Biochemist: The target is the phosphotransferase RcsD from Fundidesulfovibrio, possibly just one domain of it, and the binder is a 71-residue minibinder.

Target sequence: MVANLVDMAKLVERMEGDQDLINEVFDMFVEEAPARRVKFQAALAGQDAQAVVMLAHSLKGASGTLHCEPLRQACFELEHAARAADQEQVSALTPPVLDLLEKTAAWMAAYRKQGA

Starting binder: NQPDRPAEEAVDWYEALMRDALADGKDPSIVERKRSIFRRLLDVFGRDRRRNRLRRRRRRRSHHHRRSRRQ

Co-folded model of the target and the binder:
Amino acid sequence: MVANLVDMAKLVERMEGDQDLINEVFDMFVEEAPARRVKFQAALAGQDAQAVVMLAHSLKGASGTLHCEPLRQACFELEHAARAADQEQVSALTPPVLDLLEKTAAWMAAYRKQGA
Amino acid sequence: NQPDRPAEEAVDWYEALMRDALADGKDPSIVERKRSIFRRLLDVFGRDRRRNRLRRRRRRRSHHHRRSRRQ
């Protein structure tokens, strides 16, 4: 769906080519993704907009740190809707965030397997 | 001039993770591993900020940008 889930050129440049660090943060992101998905789904089912604010804010920070711009943008929009307590928008914007989360984590895992 | 977004984003990420871990009573060894990774991230971003402007004796002089690290 999106063409560039992780901007590796920018990420490598900002981390000064520290591949060990990149690998560790990718592993952490991938390991956290299932729990983030479960928590988002629970917050949506409970119509807990405050929980969505906190979950979207955290994922926005992680995706921004790793130059995952499509995911970061989707989290920014979801966080905004959640802060406004706009439950219709929260319900509409959460599934795209979860889809991008899954695809971004899968991309990182695949990158790691290629020996990068 | 511009804010250092990579460091701010990393701090937001870590603070949220630590808040969740403390609330959930997570294993201290898992917390320590994440702290080590985060410290390395901040060191990388902190070096970049120091070279550019933050913590400069010149403050925000801007007429002599230090020859930026890399293009």

What is the site like?

Structural biologist: Mostly helical. The target offers nonpolar side chains such as M15, L21, V25, M28, A62 and L66, alongside T65, the basic R14 and K39, and the acidic E16, D18, E24 and E32. The binder meets them with helices 1 and 2. All structures and outcomes here are model predictions, so experiments might show different effects on binding.

Biochemist: The starting binder is our working design. If R40->Y were built, in helix 2, would it be expected to bind better?

Structural biologist: Probably not; it is predicted to fall short. Arginine forms salt bridges with the target's D18 and E24 and rests against L21. Tyrosine keeps L21 and hydrogen-bonds to D18, but the bridges go, and binder I37 also loses the target's E24. Those losses may explain it.

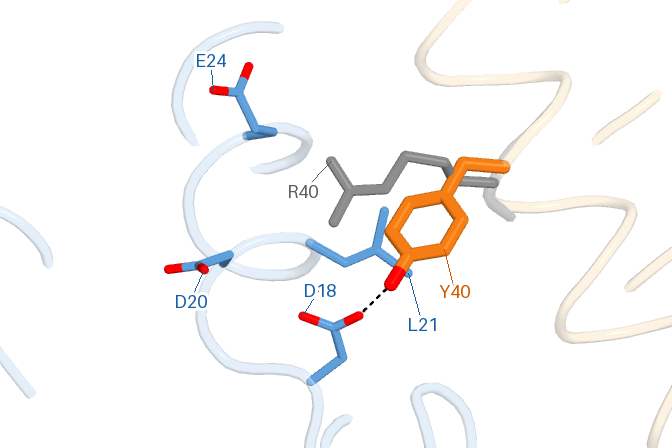
R40->Y near target D18, L21 and E24, with the old side chain gray, the new one orange and target residues blue. The close-ups each come from a single predicted structure, whose polar contacts are dashed; some don't hold up in repeat predictions, and the text doesn't count them.

Biochemist: Can a variant with W13->F in helix 1 and L41->A in helix 2 outbind the working design?

Structural biologist: No, it is predicted to be far worse. W13 normally lies against the target's M28, A62, T65 and L66, and L41 against M15, L21 and V25. The variant cannot be placed reliably. Both mutations shrink nonpolar side chains, but this pair cannot apportion the blame.

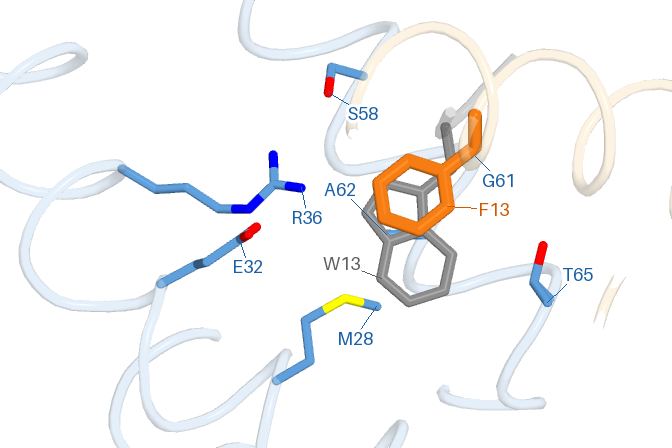
W13->F amid target M28, A62 and T65.

Biochemist: How does W13->Y alone fare?

Structural biologist: Worse, by prediction. Tyrosine keeps the target's A62 and T65 and hydrogen-bonds to the backbone of V25, but loses M28 and L66. The broader tryptophan ring probably covers this greasy surface better, and the new bond does not appear to compensate.

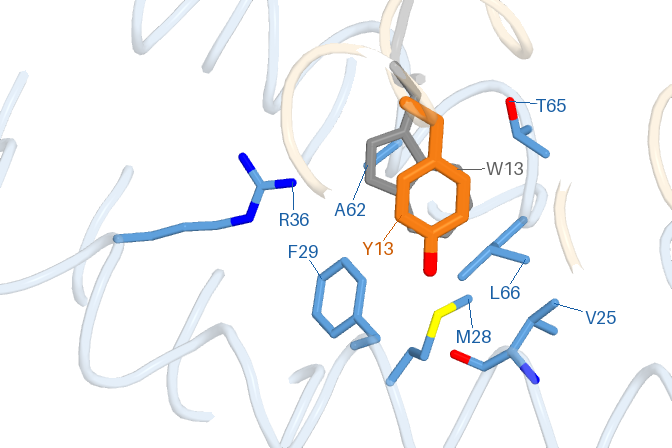
W13->Y among target V25, M28, A62, T65 and L66.

Biochemist: Would L41->G beat the working design?

Structural biologist: Probably not; predicted binding is far worse, with no trustworthy binding arrangement. Glycine removes the side chain that meets the target's M15, L21 and V25, and its flexibility may also weaken helix 2.

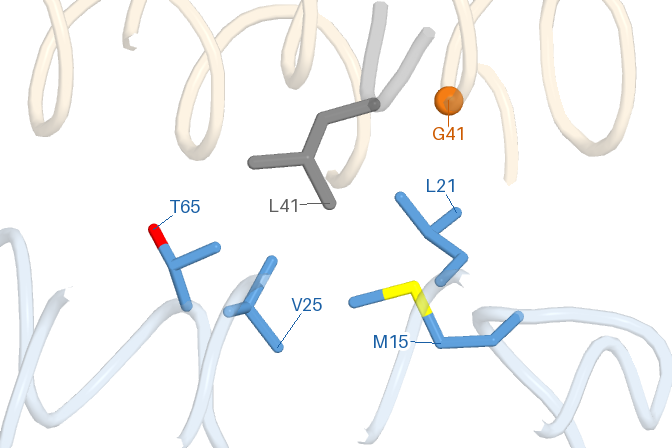
L41->G facing target M15, L21 and V25.

Biochemist: Can I37->W, also in helix 2, bind more tightly?

Structural biologist: No, it is predicted to fall short. Isoleucine sits against the target's E24 and M28. Tryptophan may be too bulky there, though the variant's placement is too uncertain to show that.

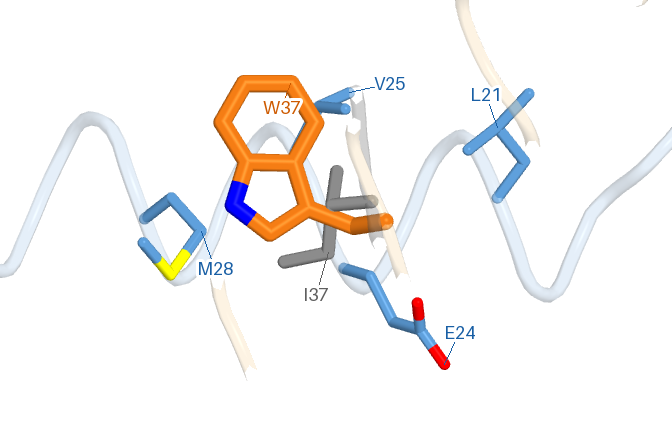
I37->W beside target E24 and M28.

Biochemist: How does L41->A compare on its own?

Structural biologist: It is predicted to be worse, again without a dependable pose. Alanine suits a helix, so the likely problem is lost reach toward the target's M15, L21 and V25. The drop is smaller than with glycine, or with W13->F added.

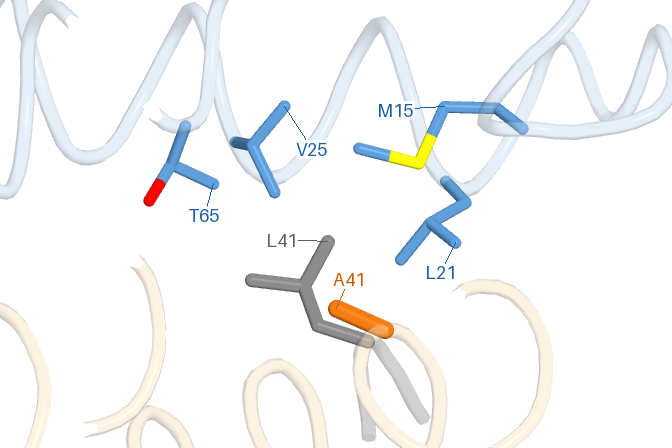
L41->A opposite target M15, L21 and V25.

Biochemist: Suppose K34->N and I37->L were combined in helix 2. Would that improve binding?

Structural biologist: Probably not; the prediction is about even. Asparagine touches the target's M28 as lysine does, while leucine keeps E24 and M28 and adds V25. A similarly sized aliphatic residue seems acceptable at 37. The working design stays unchanged.

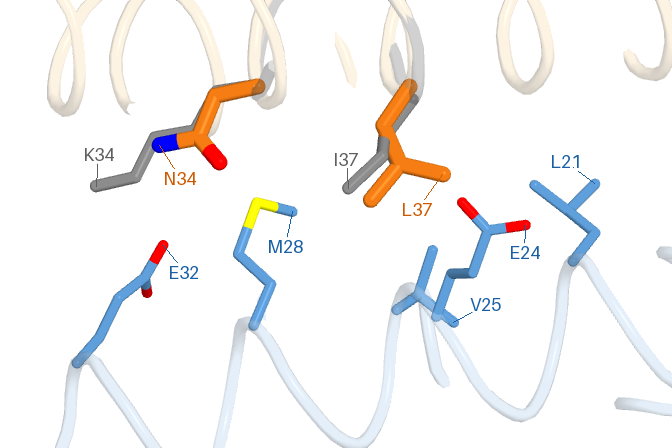
K34->N and I37->L near target E24, V25 and M28.

Biochemist: Can P6->W in helix 1, with D48->Q in helix 2, outbind it?

Structural biologist: Yes, in the prediction it can. Tryptophan lies against the target's R14, as proline does, but offers a broad aromatic face. Aspartate 48 has no steady contact, whereas glutamine hydrogen-bonds to R14's backbone. Binder V44 also gains contact with the target's E16. Either mutation could be responsible, and both enter the working design.

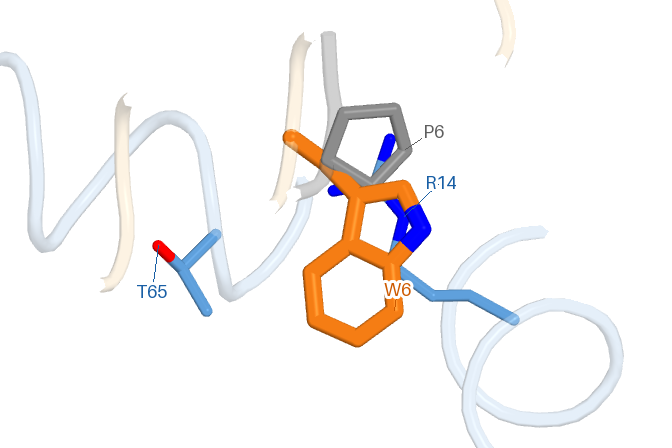
P6->W beside target R14 and T65.

Biochemist: How does W13->E with L41->F fare against that?

Structural biologist: Far worse, as computed, and no pose is convincing. In the working design, W13 touches the target's V25, M28, A62, T65 and L66 and hydrogen-bonds to E32. Glutamate would bring negative charge to that largely nonpolar patch, near an acid. Phenylalanine might also crowd L41's spot by the target's M15, L21 and V25; the effects are not separable.

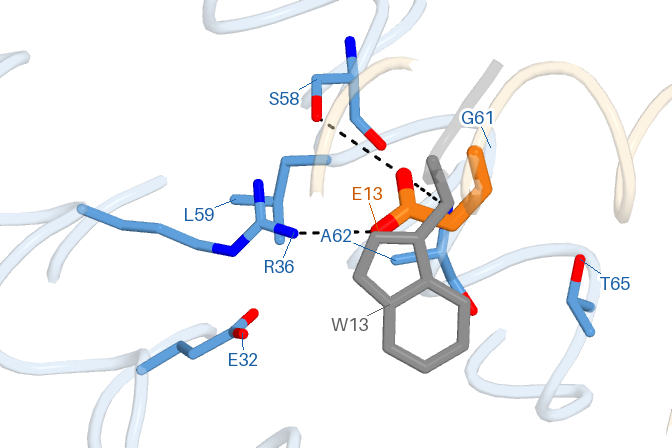
W13->E near target E32, A62 and T65.

Biochemist: Would Q48->H be an improvement?

Structural biologist: Probably not; it is predicted to bind worse. Glutamine's hydrogen bond to the backbone of target R14 gives way to a histidine that leans on R14 and bonds to it differently. Binder W6 even gains a bond to the target's T65 backbone, so the contacts do not readily explain the decline.

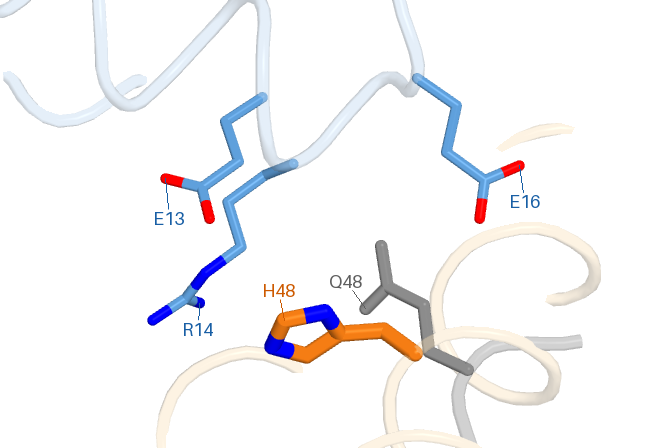
Q48->H near target E13, R14 and E16.

Biochemist: Can R33->K with Q48->N, both in helix 2, do better?

Structural biologist: No, predicted binding is weaker. R33 forms salt bridges with the target's E24 and E31, whereas lysine only grazes E24. Asparagine loses the bond to the target's R14 backbone and just brushes R14 and E16. Both replacements are shorter, so lost reach is plausible at either position.

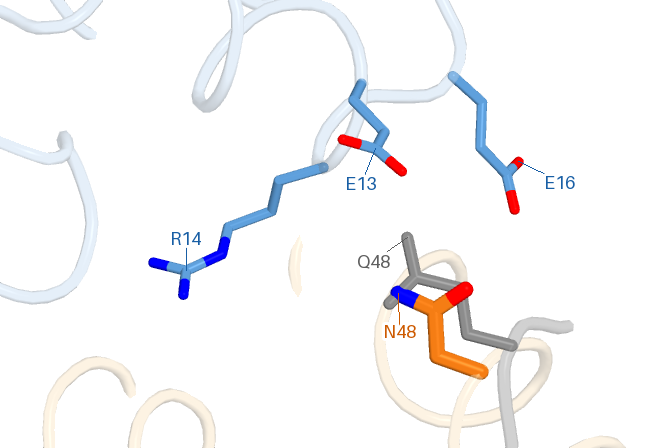
Q48->N alongside target R14 and E16.

Biochemist: How do E9->D and L17->T fare together in helix 1?

Structural biologist: Better, by prediction. Residue 9 stays against the target's G61 and G64 and gains a hydrogen bond from its own backbone to T65. Glycines leave room for close approach, which may suit the shorter aspartate. Leucine 17 touches the target's M28 and E32, while threonine merely skims E32. Neither mutation can be credited alone; both are carried forward.

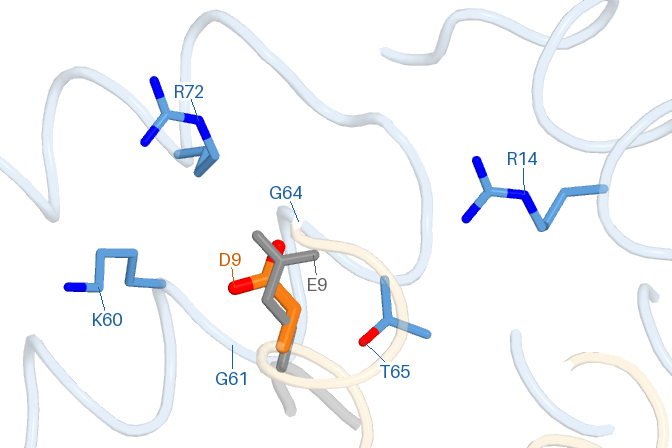
E9->D over target G61, G64 and T65.

Biochemist: If L41->F were paired with F45->A in helix 2, would it beat the new working design?

Structural biologist: Probably not; it is expected to fall short. Phenylalanine 41 keeps leucine's contacts with the target's M15, L21 and V25 and adds T65. Position 45 has no steady contact before or after. The contacts leave the loss unexplained; the ring may fit awkwardly, or F45 may support the binder's fold.

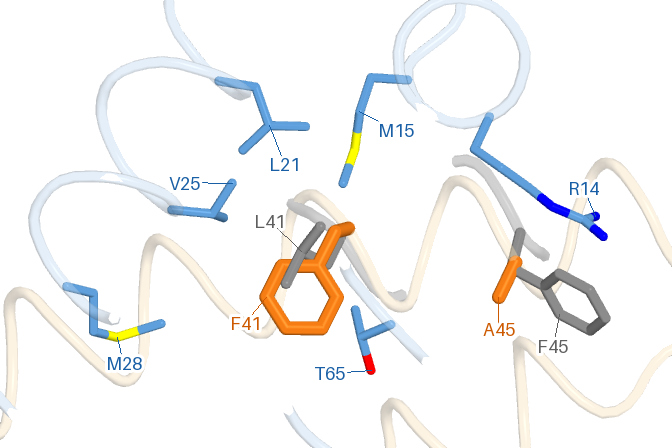
L41->F and F45->A near target M15, L21, V25 and T65.

Biochemist: Can A10->L in helix 1, with R51->T in helix 2, bind better?

Structural biologist: No, the prediction is a tie. Residue 10 hydrogen-bonds to the target's T65 through its backbone, which leucine does too. R51 only brushes the target's E16 in the working design, so threonine's lack of contact probably costs little. Neither mutation is kept.

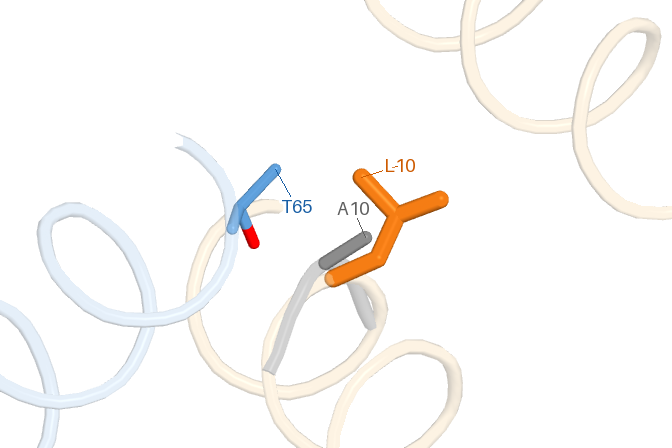
A10->L next to target T65.

Biochemist: How does R40->E with Q48->E compare?

Structural biologist: About equally, as computed. Glutamate 40 keeps the target's L21, but loses the salt bridges to D18 and E24 and puts like charge near E24. Glutamate 48 loses what are by now only faint contacts with the target's E13, R14 and E16. The contacts do not explain the tie, which cautions against treating R40's bridges as essential. The working design stands.

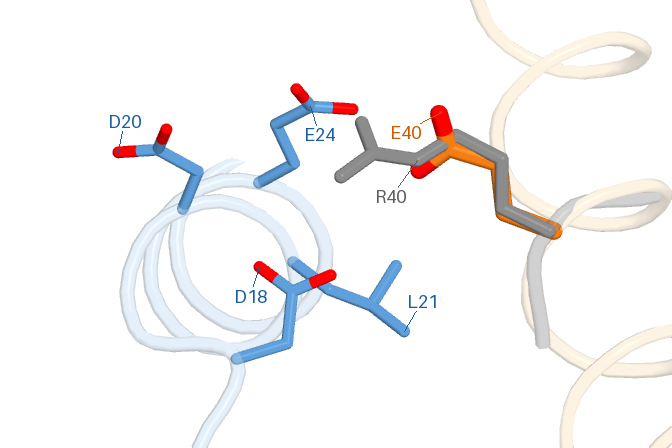
R40->E near target D18, L21 and E24.

Biochemist: Would W6->F with A10->L beat it?

Structural biologist: Probably not; they are predicted to be even. Phenylalanine keeps the target's R14 but loses tryptophan's contact with T65 and the bond to its backbone. Leucine 10 retains its own backbone bond to T65, and binder W13 gains the target's V25 and G61, perhaps offsetting the loss. Neither is adopted.

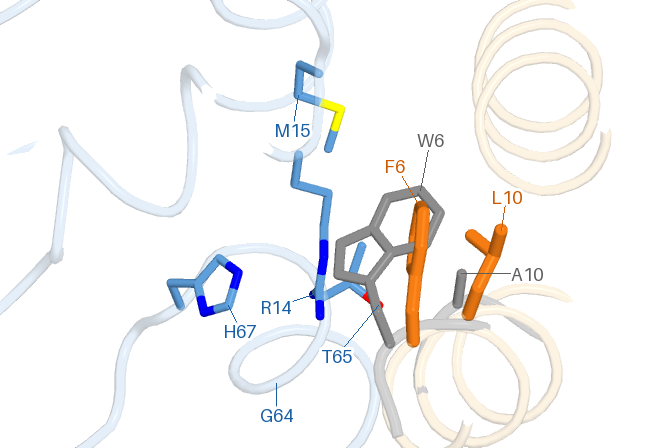
W6->F and A10->L around target R14 and T65.

Biochemist: Can P3->L, at the start of helix 1, outbind the working design?

Structural biologist: Yes, it is predicted to, and it is kept. Proline has no steady contact, and leucine only grazes the target's R14, while binder V44 loses the target's E16. That hardly explains the gain; replacing proline may change how the helix begins.

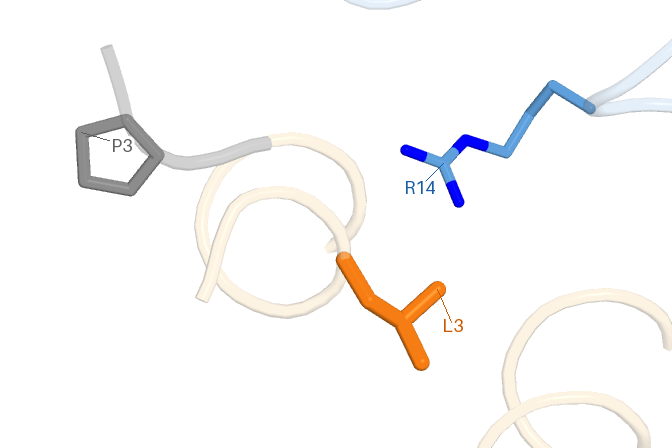
P3->L near target R14, with the old binder laid onto the new pose.

Biochemist: Which design is best overall?

Structural biologist: That one, carrying P3->L, P6->W, E9->D, L17->T and D48->Q. It is predicted to bind far better than the start, with a confidently modelled interface.

Final binder: NQLDRWAEDAVDWYEATMRDALADGKDPSIVERKRSIFRRLLDVFGRQRRRNRLRRRRRRRSHHHRRSRRQ

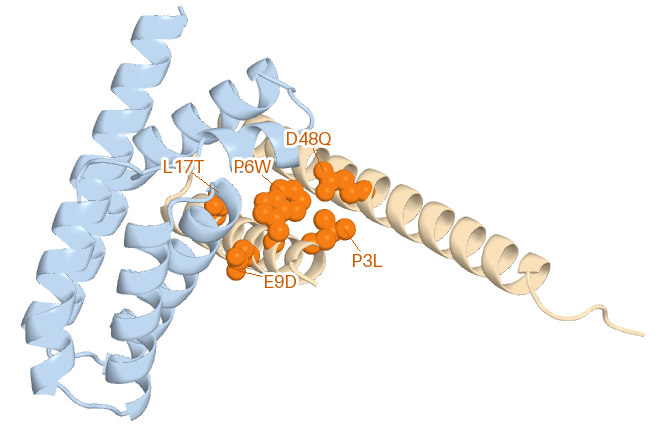
The whole final complex, with the target pale blue, the binder pale orange and side chains that differ from the start as orange spheres.

Biochemist: So what does this target want from a binder?

Structural biologist: The predictions favor two nonpolar anchors: tryptophan at 13, against the target's M28, F29, A62, T65 and L66, and leucine at 41, against M15, L21 and V25. Between them, position 37 suits a medium aliphatic side chain by the target's M28.

Along helix 1, they favor leucine over proline at 3, an aromatic at 6 against the target's R14, and close backbone approach to T65 around 9 and 10. D9 and T17 are supported only as a pair. Glutamine at 48 reaches the target's R14 backbone, though glutamate is tolerated in one combination.

Around the edge, binder R33, K34, R40, R47 and R51 pair with the target's acids, and binder D20 with its K39, although several of these charges can be replaced in combinations without predicted loss.

The predictions argue against smaller rings at 13, alanine or glycine at 41, tryptophan at 37, tyrosine at 40 and histidine at 48. Glutamate at 13, phenylalanine at 41, lysine at 33 and asparagine at 48 are also suspect, though each appears only alongside another mutation.